Designing a nanobody against a DUF6514 family protein

The target was a DUF6514 family protein from Eubacteriales, and the sequence used may represent one domain of it. The site was a mostly helical surface, with hydrophobic side chains lying among charged and polar ones.

Target sequence: MHYEICSAYCSNAERNQYLTYGIQADSCRIDDISTCRQTVQRLESLLNRNQVLPEHLRDIVDDFLAE

Starting nanobody: EVQLVESGGGLVQAGGSLRLSCAASGFISSRDSDYWYRQAPGKEREWVAAIFSGGSTRYADSVKGRFTISRDNSKNTVYLQMNSLKPEDTAVYYCNVLAFPTEDRPYSYWGQGTQVTVSS

Predicted complex (target, then binder):
């Protein structure tokens, strides 16, 4: 299993664009996890080290972002 | 420093039940993903069950309907209730916590494992 950082531009309510980072693998992709690349890199490393199943990716990202 | 301690393993007859516990020895975070894995002799470690901070659970097909993962936040403890045990369930069971503290630095903690042996 191999997760990689992906990047994309997102728009805010005022139509200003900003660069943001997400995670992808063969069968799954989640965009806009954080605007801090290093934060997403740490998550990517954890996902790869633990070989998280792709069907759990959304659950993990939700926990990562929870308040 | 966080340490995870598994307990509750042992020898049980096929068809029997065991309850595994994984207690954390310190504060982990308010958000985490909690996993159970197992490893039988000569096999790769395999995922068994997960519980997420919102309370949702997931199970490997081989244990669905027989195993139940749960969490008691007041005790910093995750449980695995194992019913209708089969000899194929014989393995060392490990708990794993993916912790997400407020600084957005994710951590992964592993216990040392507890042996479960199911005799026919």
């Amino acid at each position: 299993m191999h997760y990689e950082i992906c990047s994309a531009y997102c728009s805010n309510a005022e139509r200003n664009q900003y660069l943001t980072y997400g995670i992808q693998a063969d069968s799954c992709r989640i965009d806009d996890i954080s605007t801090c690349r290093q934060t997403v890199q740490r998550l990517e490393s954890l996902l790869n080290r633990n070989q998280v199943l792709p069907e759990h990716l959304r659950d993990i990202v939700d926990d990562f972002l929870a308040e | 420093e966080v340490q995870l301690v598994e307990s509750g393993g042992g020898l049980v007859q096929a068809g029997g039940s065991l309850r595994l516990s994984c207690a954390a020895s310190g504060f982990i975070s308010s958000r985490d993903s909690d996993y159970w894995y197992r490893q039988a002799p000569g096999k790769e470690r395999e995922w068994v069950a997960a519980i997420f901070s919102g309370g949702s659970t997931r199970y490997a097909d081989s244990v669905k309907g027989r195993f139940t993962i749960s969490r008691d936040n007041s005790k910093n403890t995750v449980y695995l209730q194992m019913n209708s045990l089969k000899p194929e369930d014989t393995a060392v069971y490990y708990c794993n916590v993916l912790a997400f503290p407020t600084e957005d630095r994710p951590y992964s903690y592993w216990g040392q494992g507890t042996q479960v042996t199911v005799s026919s």

Every structure and effect on binding described here came from computation, not from an experiment. Residues are numbered sequentially along each chain rather than by an antibody scheme, and all substitutions were in the binder.

In the starting model, binder F52 in CDR2 lay against target H56, D59, I60 and D63. Around it, the binder's Y35 hydrogen-bonded to H56, its S33 and S53 to D63, and its R58 formed a salt bridge with D59. CDR3 reached across target R42, L46, N50 and F64.

When E103Q, D104E and P106V were modeled together in CDR3, the complex was stabilized relative to the start. Q103 rested against target F64, where the glutamate had made no lasting contact, while E104 only grazed target R42. V106 kept the proline's contacts with target R42, L46 and F64. Binder F100 also reached target L43, and binder R105 stopped leaning on R42, perhaps easing repulsion between the arginines. No single substitution could be credited, and all three were carried forward as the running best.

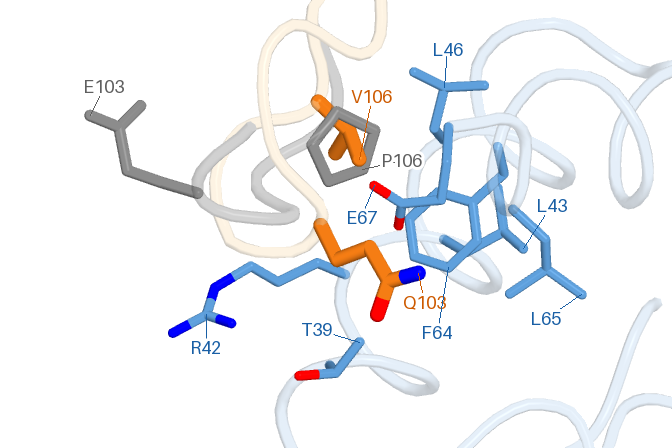
P106V and E103Q near target R42, L46 and F64, with old side chains gray, new ones orange and target residues blue. Only one of the repeated predictions is pictured each time, with dashes for its possible hydrogen bonds; some don't hold up in repeat predictions, and the text doesn't count them.

The predicted affinity of the L98R and E104S design came out far behind the running best. Binder L98 had rested on target L46, whereas E104 had hardly any contact. The model could not place the variant reliably, but a charge on that hydrophobic surface was a plausible cause.

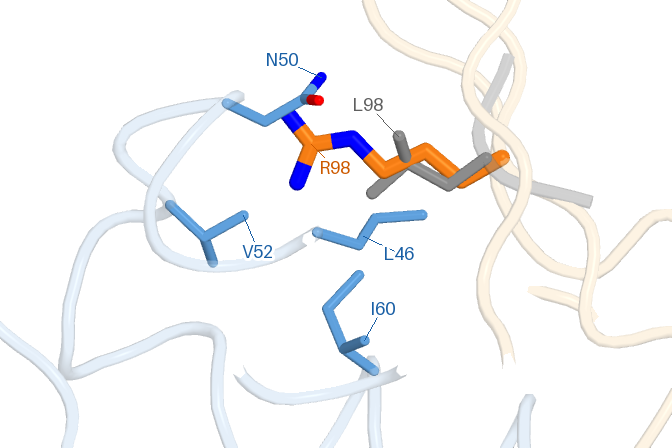
L98R laid onto the earlier pose, near target L46, N50, V52 and I60.

With S33G, F52W and S53G in place, the binder was predicted to fall far short of the running best, and no dependable pose emerged. The glycines removed hydroxyls that had hydrogen-bonded to target D63, while tryptophan may have been too bulky for the phenylalanine's place between target H56 and D63.

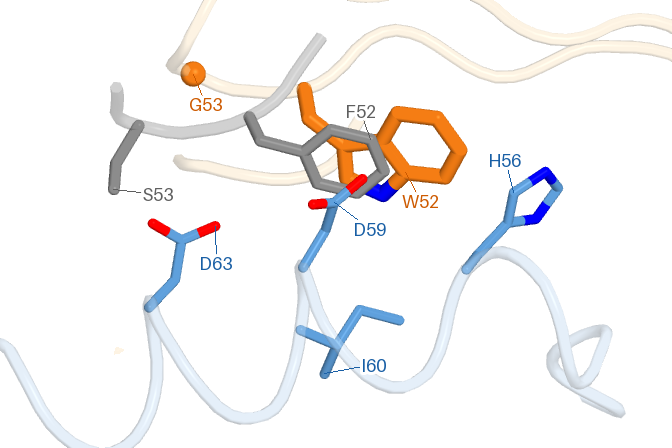
F52W and S53G beside target H56, D59, I60 and D63.

The design carrying G54S and S108D was predicted to bind more tightly than the running best. D108 kept the serine's hydrogen bond to target N50, packed against N50 and R49, and added a salt bridge to R49. Binder E104 gained a backbone hydrogen bond to target R42, and framework W110 bonded to N50. Since S54, like the glycine, only brushed target D63, the new charge pair was the likelier explanation, though it was not tested alone. Both substitutions joined the running best.

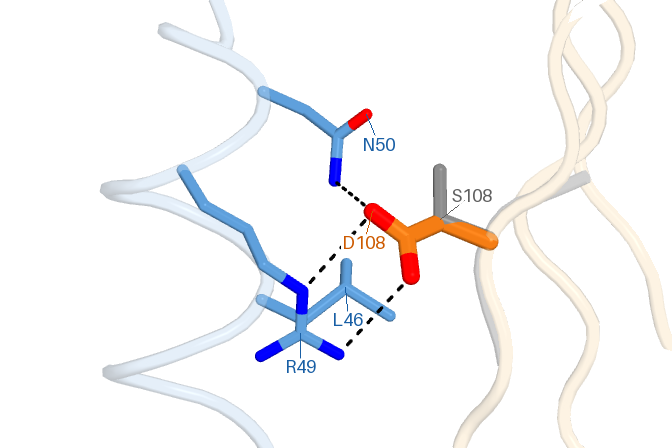
S108D beside target L46, R49 and N50.

As for R31W and D108N, the modeled binder held the target much more loosely. In CDR1, R31 had hydrogen-bonded to the backbone of target F64 and A66, and tryptophan found no stable contact. N108 still bonded to target N50 and touched L46, but the neutral amide gave up the salt bridge to R49. Either loss could have contributed.

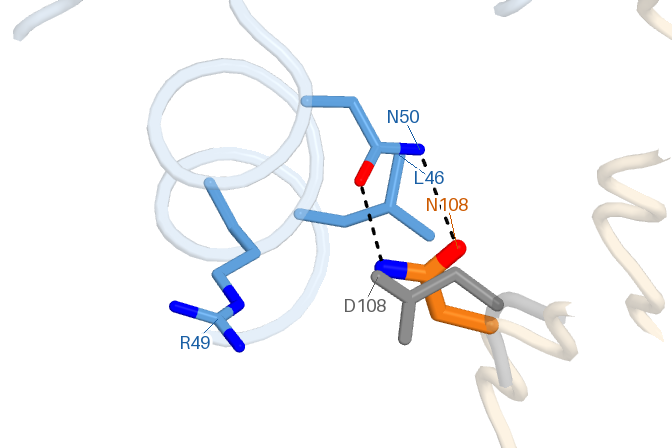
D108N beside target L46, R49 and N50.

When D32L and F52R were modeled, the complex was strongly destabilized. L32 settled against target D59, I60 and D63, where the aspartate had only skimmed D63. R52 formed salt bridges with target D59 and D62, but lost the ring's contacts with H56, I60 and D63 and came close to the target's own positively charged R58. The binder shifted, and its R31 let go of target F64 and A66. The new salt bridges apparently could not repay those costs.

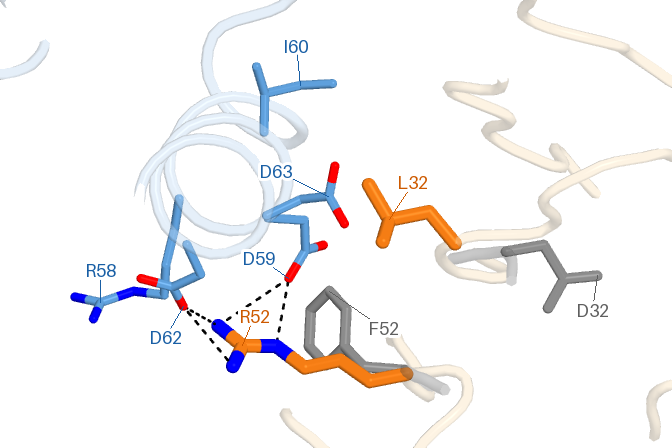
F52R and D32L near target R58, D59, D62 and D63, with the old binder laid onto the new pose.

Set against the running best, the F52Y, F100L and Y107D design came out far behind in predicted affinity. Its placement was uncertain, leaving only the old contacts as clues. Binder F100 had spanned target L43, L46, I60, D63 and F64, a patch that leucine might fill less well. The design also added a hydroxyl to the ring at 52 and put a charge where Y107 had grazed L46.

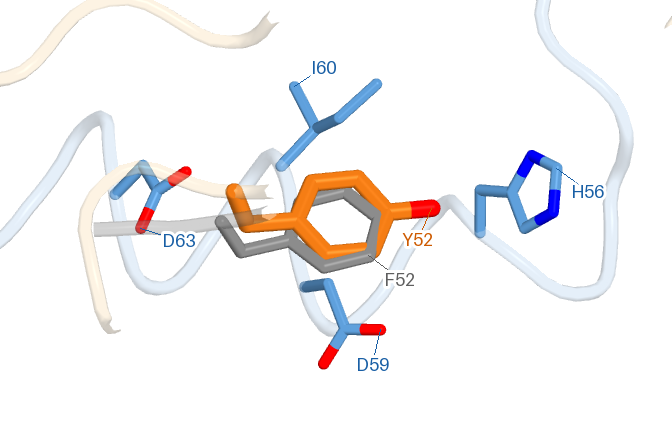
F52Y among target H56, D59, I60 and D63.

With R31I, D32N and S33A in CDR1, the modeled binder roughly matched the running best, which was retained. I31 traded the arginine's hydrogen bonds for packing against target D63, A66 and E67. Position 32 stayed marginal, and A33 lost the hydrogen bond to D63. Binder Y35, F52 and F100 each shed a little packing too. The lost CDR1 bonds seemed replaceable, perhaps because isoleucine compensated.

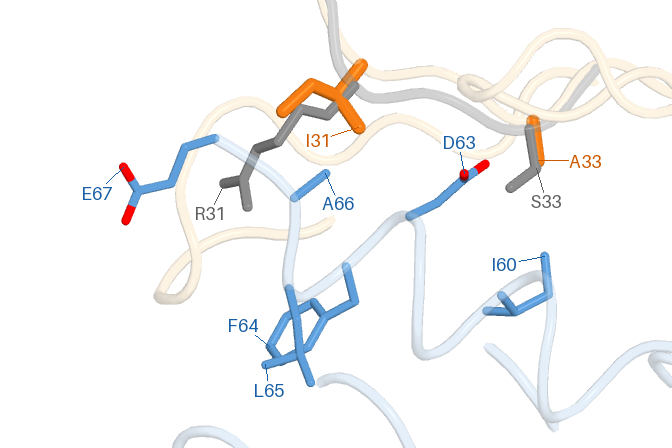
R31I and S33A near target I60, D63, A66 and E67.

The N96D and D108E design was predicted to bind far less tightly than the running best, with no trustworthy pose. Both original CDR3 residues had hydrogen-bonded to target N50. Aspartate at 96 could not donate a side-chain hydrogen bond as asparagine could, and the longer glutamate may have fitted target R49 and N50 poorly despite keeping the charge.

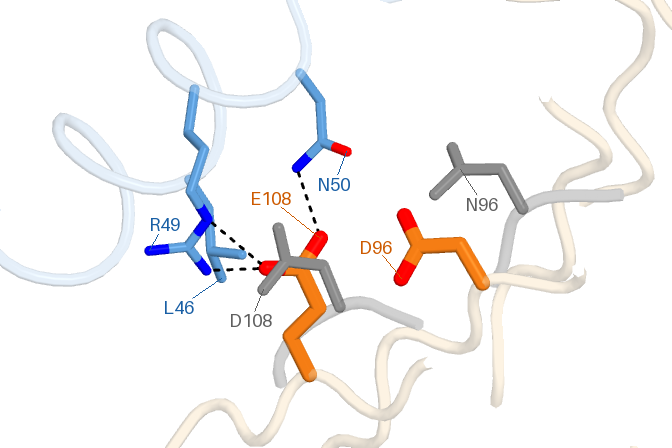
D108E and N96D beside target L46, R49 and N50.

For F52K and T102V, the prediction was much looser binding, and the model settled on no clear arrangement. Binder T102 had only skimmed target F64, so suspicion fell on position 52. Lysine might seem suited to target D59 and D63, but it offered no flat ring to lay against H56 and I60.

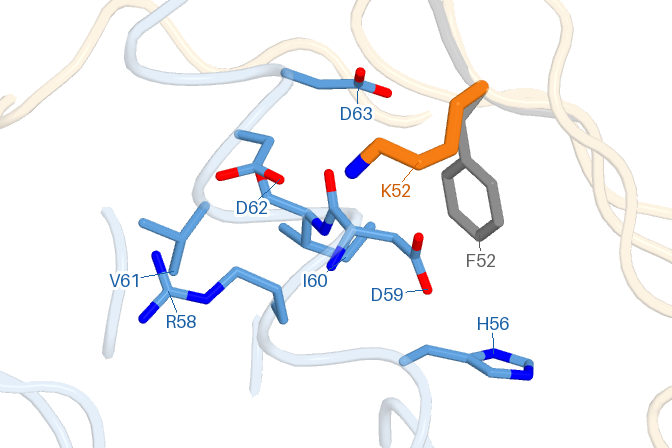
F52K laid onto the earlier pose, near target H56, D59, I60 and D63.

When Y35F, F52I and L98P were modeled, the complex was greatly destabilized and its geometry was unreliable. The substitutions removed the hydroxyl bonded to target H56, replaced the ring at 52 with a branched chain, and put proline where leucine had met target L46 and N50. Proline may also have distorted the base of CDR3.

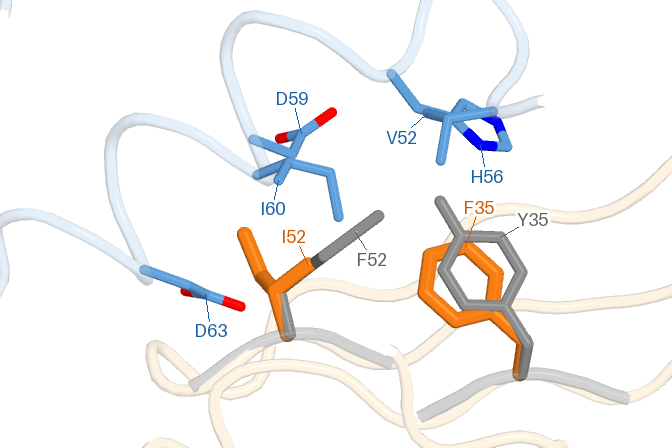
F52I and Y35F laid onto the earlier pose, near target H56, D59, I60 and D63.

The computed affinity of the Y35F and S53L design came out about even with the running best, so neither substitution was kept. F35 lost the hydrogen bond to target H56 but still lay against H56 and I60. L53 lost the side-chain bond to target D63 while preserving the backbone bond and packing. Elsewhere, binder L98 reached I60, binder R58 left H56, and binder E104 lost its bond to target R42. Neither hydroxyl appeared essential here.

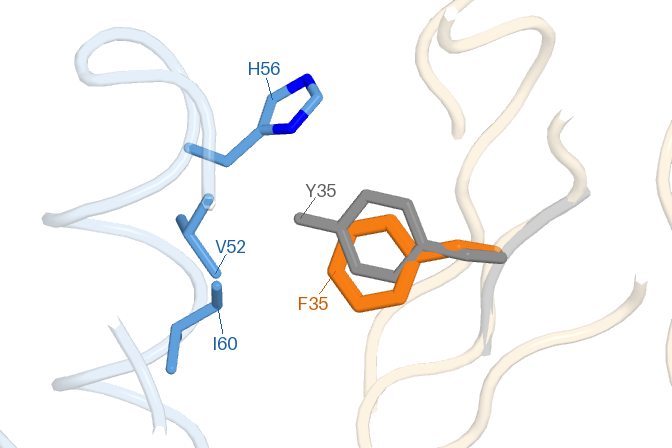
Y35F beside target V52, H56 and I60.

With D32N, S33F and D108W in place, the binder badly underperformed the running best in the model, which found no convincing pose. D32N had appeared earlier in a tolerated combination, making the bulky rings likelier causes. F33 may have crowded target D63, the serine's former partner, and W108 could not form the salt bridge to target R49.

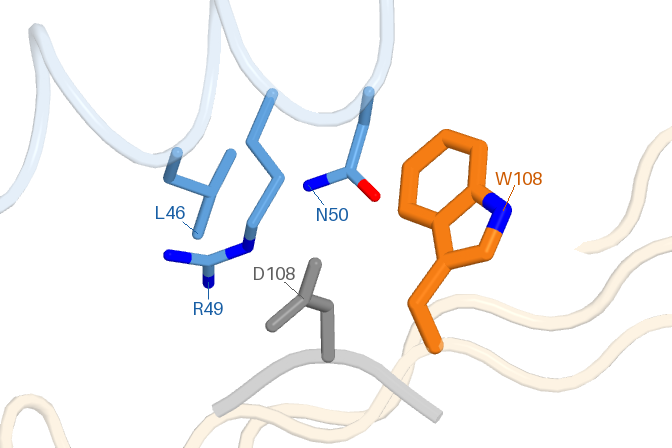
D108W near target L46, R49 and N50.

The F52Y and E104D design was predicted to bind much less tightly than the running best. D104 kept the backbone bond to target R42 and added a hydrogen bond to T39. Y52 still touched target D59 and D63 but no longer H56 or I60, and binder Y35 and R58 also lost contact with H56. Even an extra hydroxyl seemed to disturb this cluster, and new packing by binder L98 and D108 did not rescue the design.

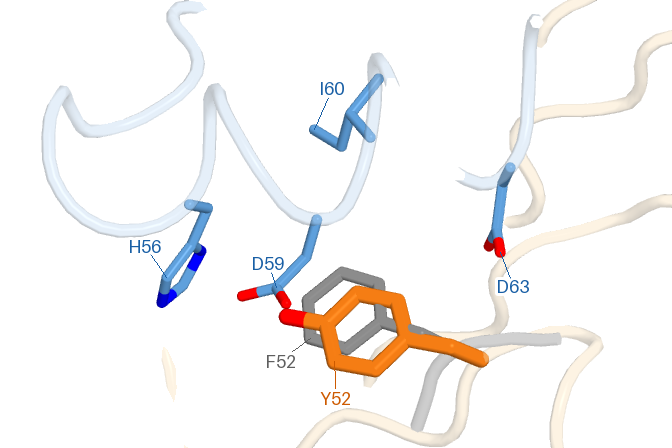
F52Y beside target H56, D59, I60 and D63.

As for F52T, L98D and T102D, predicted binding was far weaker, with no reliable structure to inspect. Threonine probably covered too little of the phenylalanine's surface. The aspartates brought charges toward target L46 and F64, hydrophobic side chains that could not replace the water a charge loses on burial.

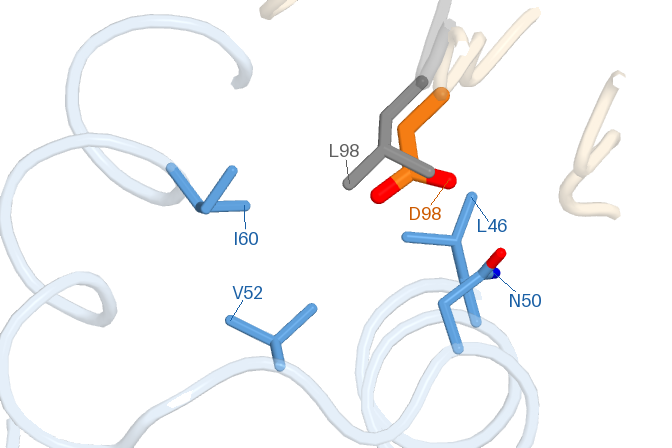
L98D laid onto the earlier pose, near target L46, N50, V52 and I60.

When R58L and L98I were modeled, the complex was sharply destabilized and the binder's position was unclear. Leucine could reproduce neither binder R58's salt bridge to target D59 nor its hydrogen bond to the backbone of target E55. Isoleucine kept position 98 hydrophobic, but its different branching may have suited target L46 and N50 less well.

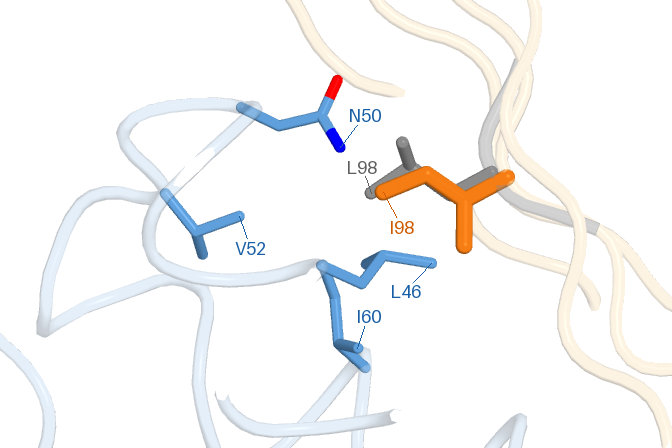
L98I near target L46, N50, V52 and I60.

The predicted affinity of the Y35L, F52W and S54F design came out far behind the running best, again without a credible pose. The binder's rings at 35 and 52 had both rested on target H56 and I60, so shrinking one side chain and enlarging the other may have spoiled their fit. F54 added bulk where serine had barely reached target D63.

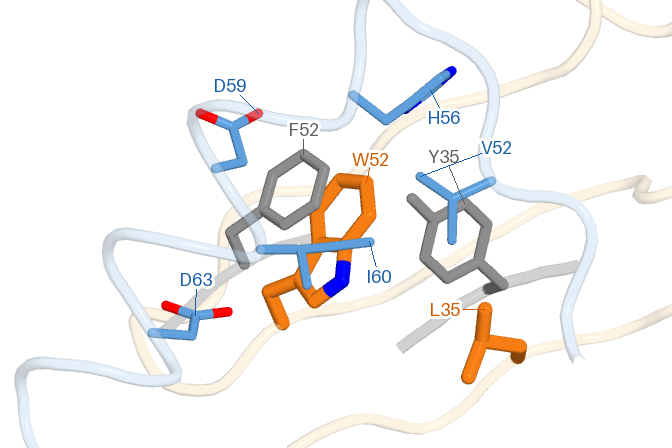
F52W and Y35L beside target H56, D59, I60 and D63.

The best design overall was the fourth, which carried E103Q, D104E, P106V, G54S and S108D and was predicted to bind far better than the start.

Final nanobody: EVQLVESGGGLVQAGGSLRLSCAASGFISSRDSDYWYRQAPGKEREWVAAIFSSGSTRYADSVKGRFTISRDNSKNTVYLQMNSLKPEDTAVYYCNVLAFPTQERVYDYWGQGTQVTVSS

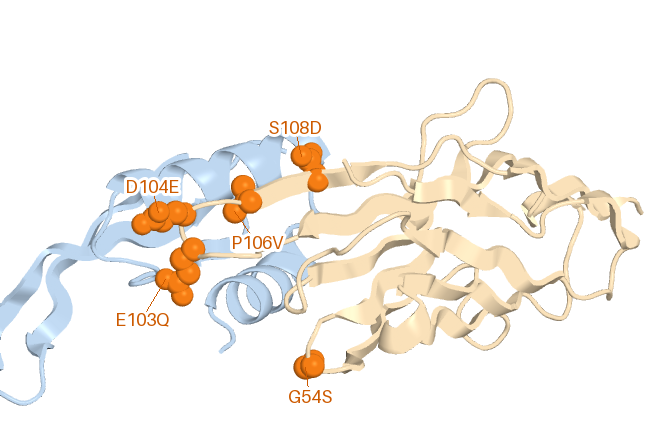
The whole final complex, with the target pale blue, the binder pale orange and side chains that differ from the start as orange spheres.

The predictions favored a closely fitted hydrophobic center on the binder: phenylalanine at 52 and an aromatic ring at 35 against target H56 and I60, leucine at 98 against target L46, and F100 and V106 on the patch around target L46 and F64. Around it, they favored matched polar partners, with binder R58 facing target D59, binder D108 facing target R49 and N50, and binder N96 also bonding to N50. Binder positions 31, 32, 33 and 53 accepted some changes.

The predictions argued against charge in the hydrophobic center, extra bulk at 33, and giving up either salt bridge. Every design that replaced binder F52, L98 or D108 fared far worse, even with conservative substitutions. Those changes always came with others, so their individual costs remained uncertain, but the pattern favored keeping all three.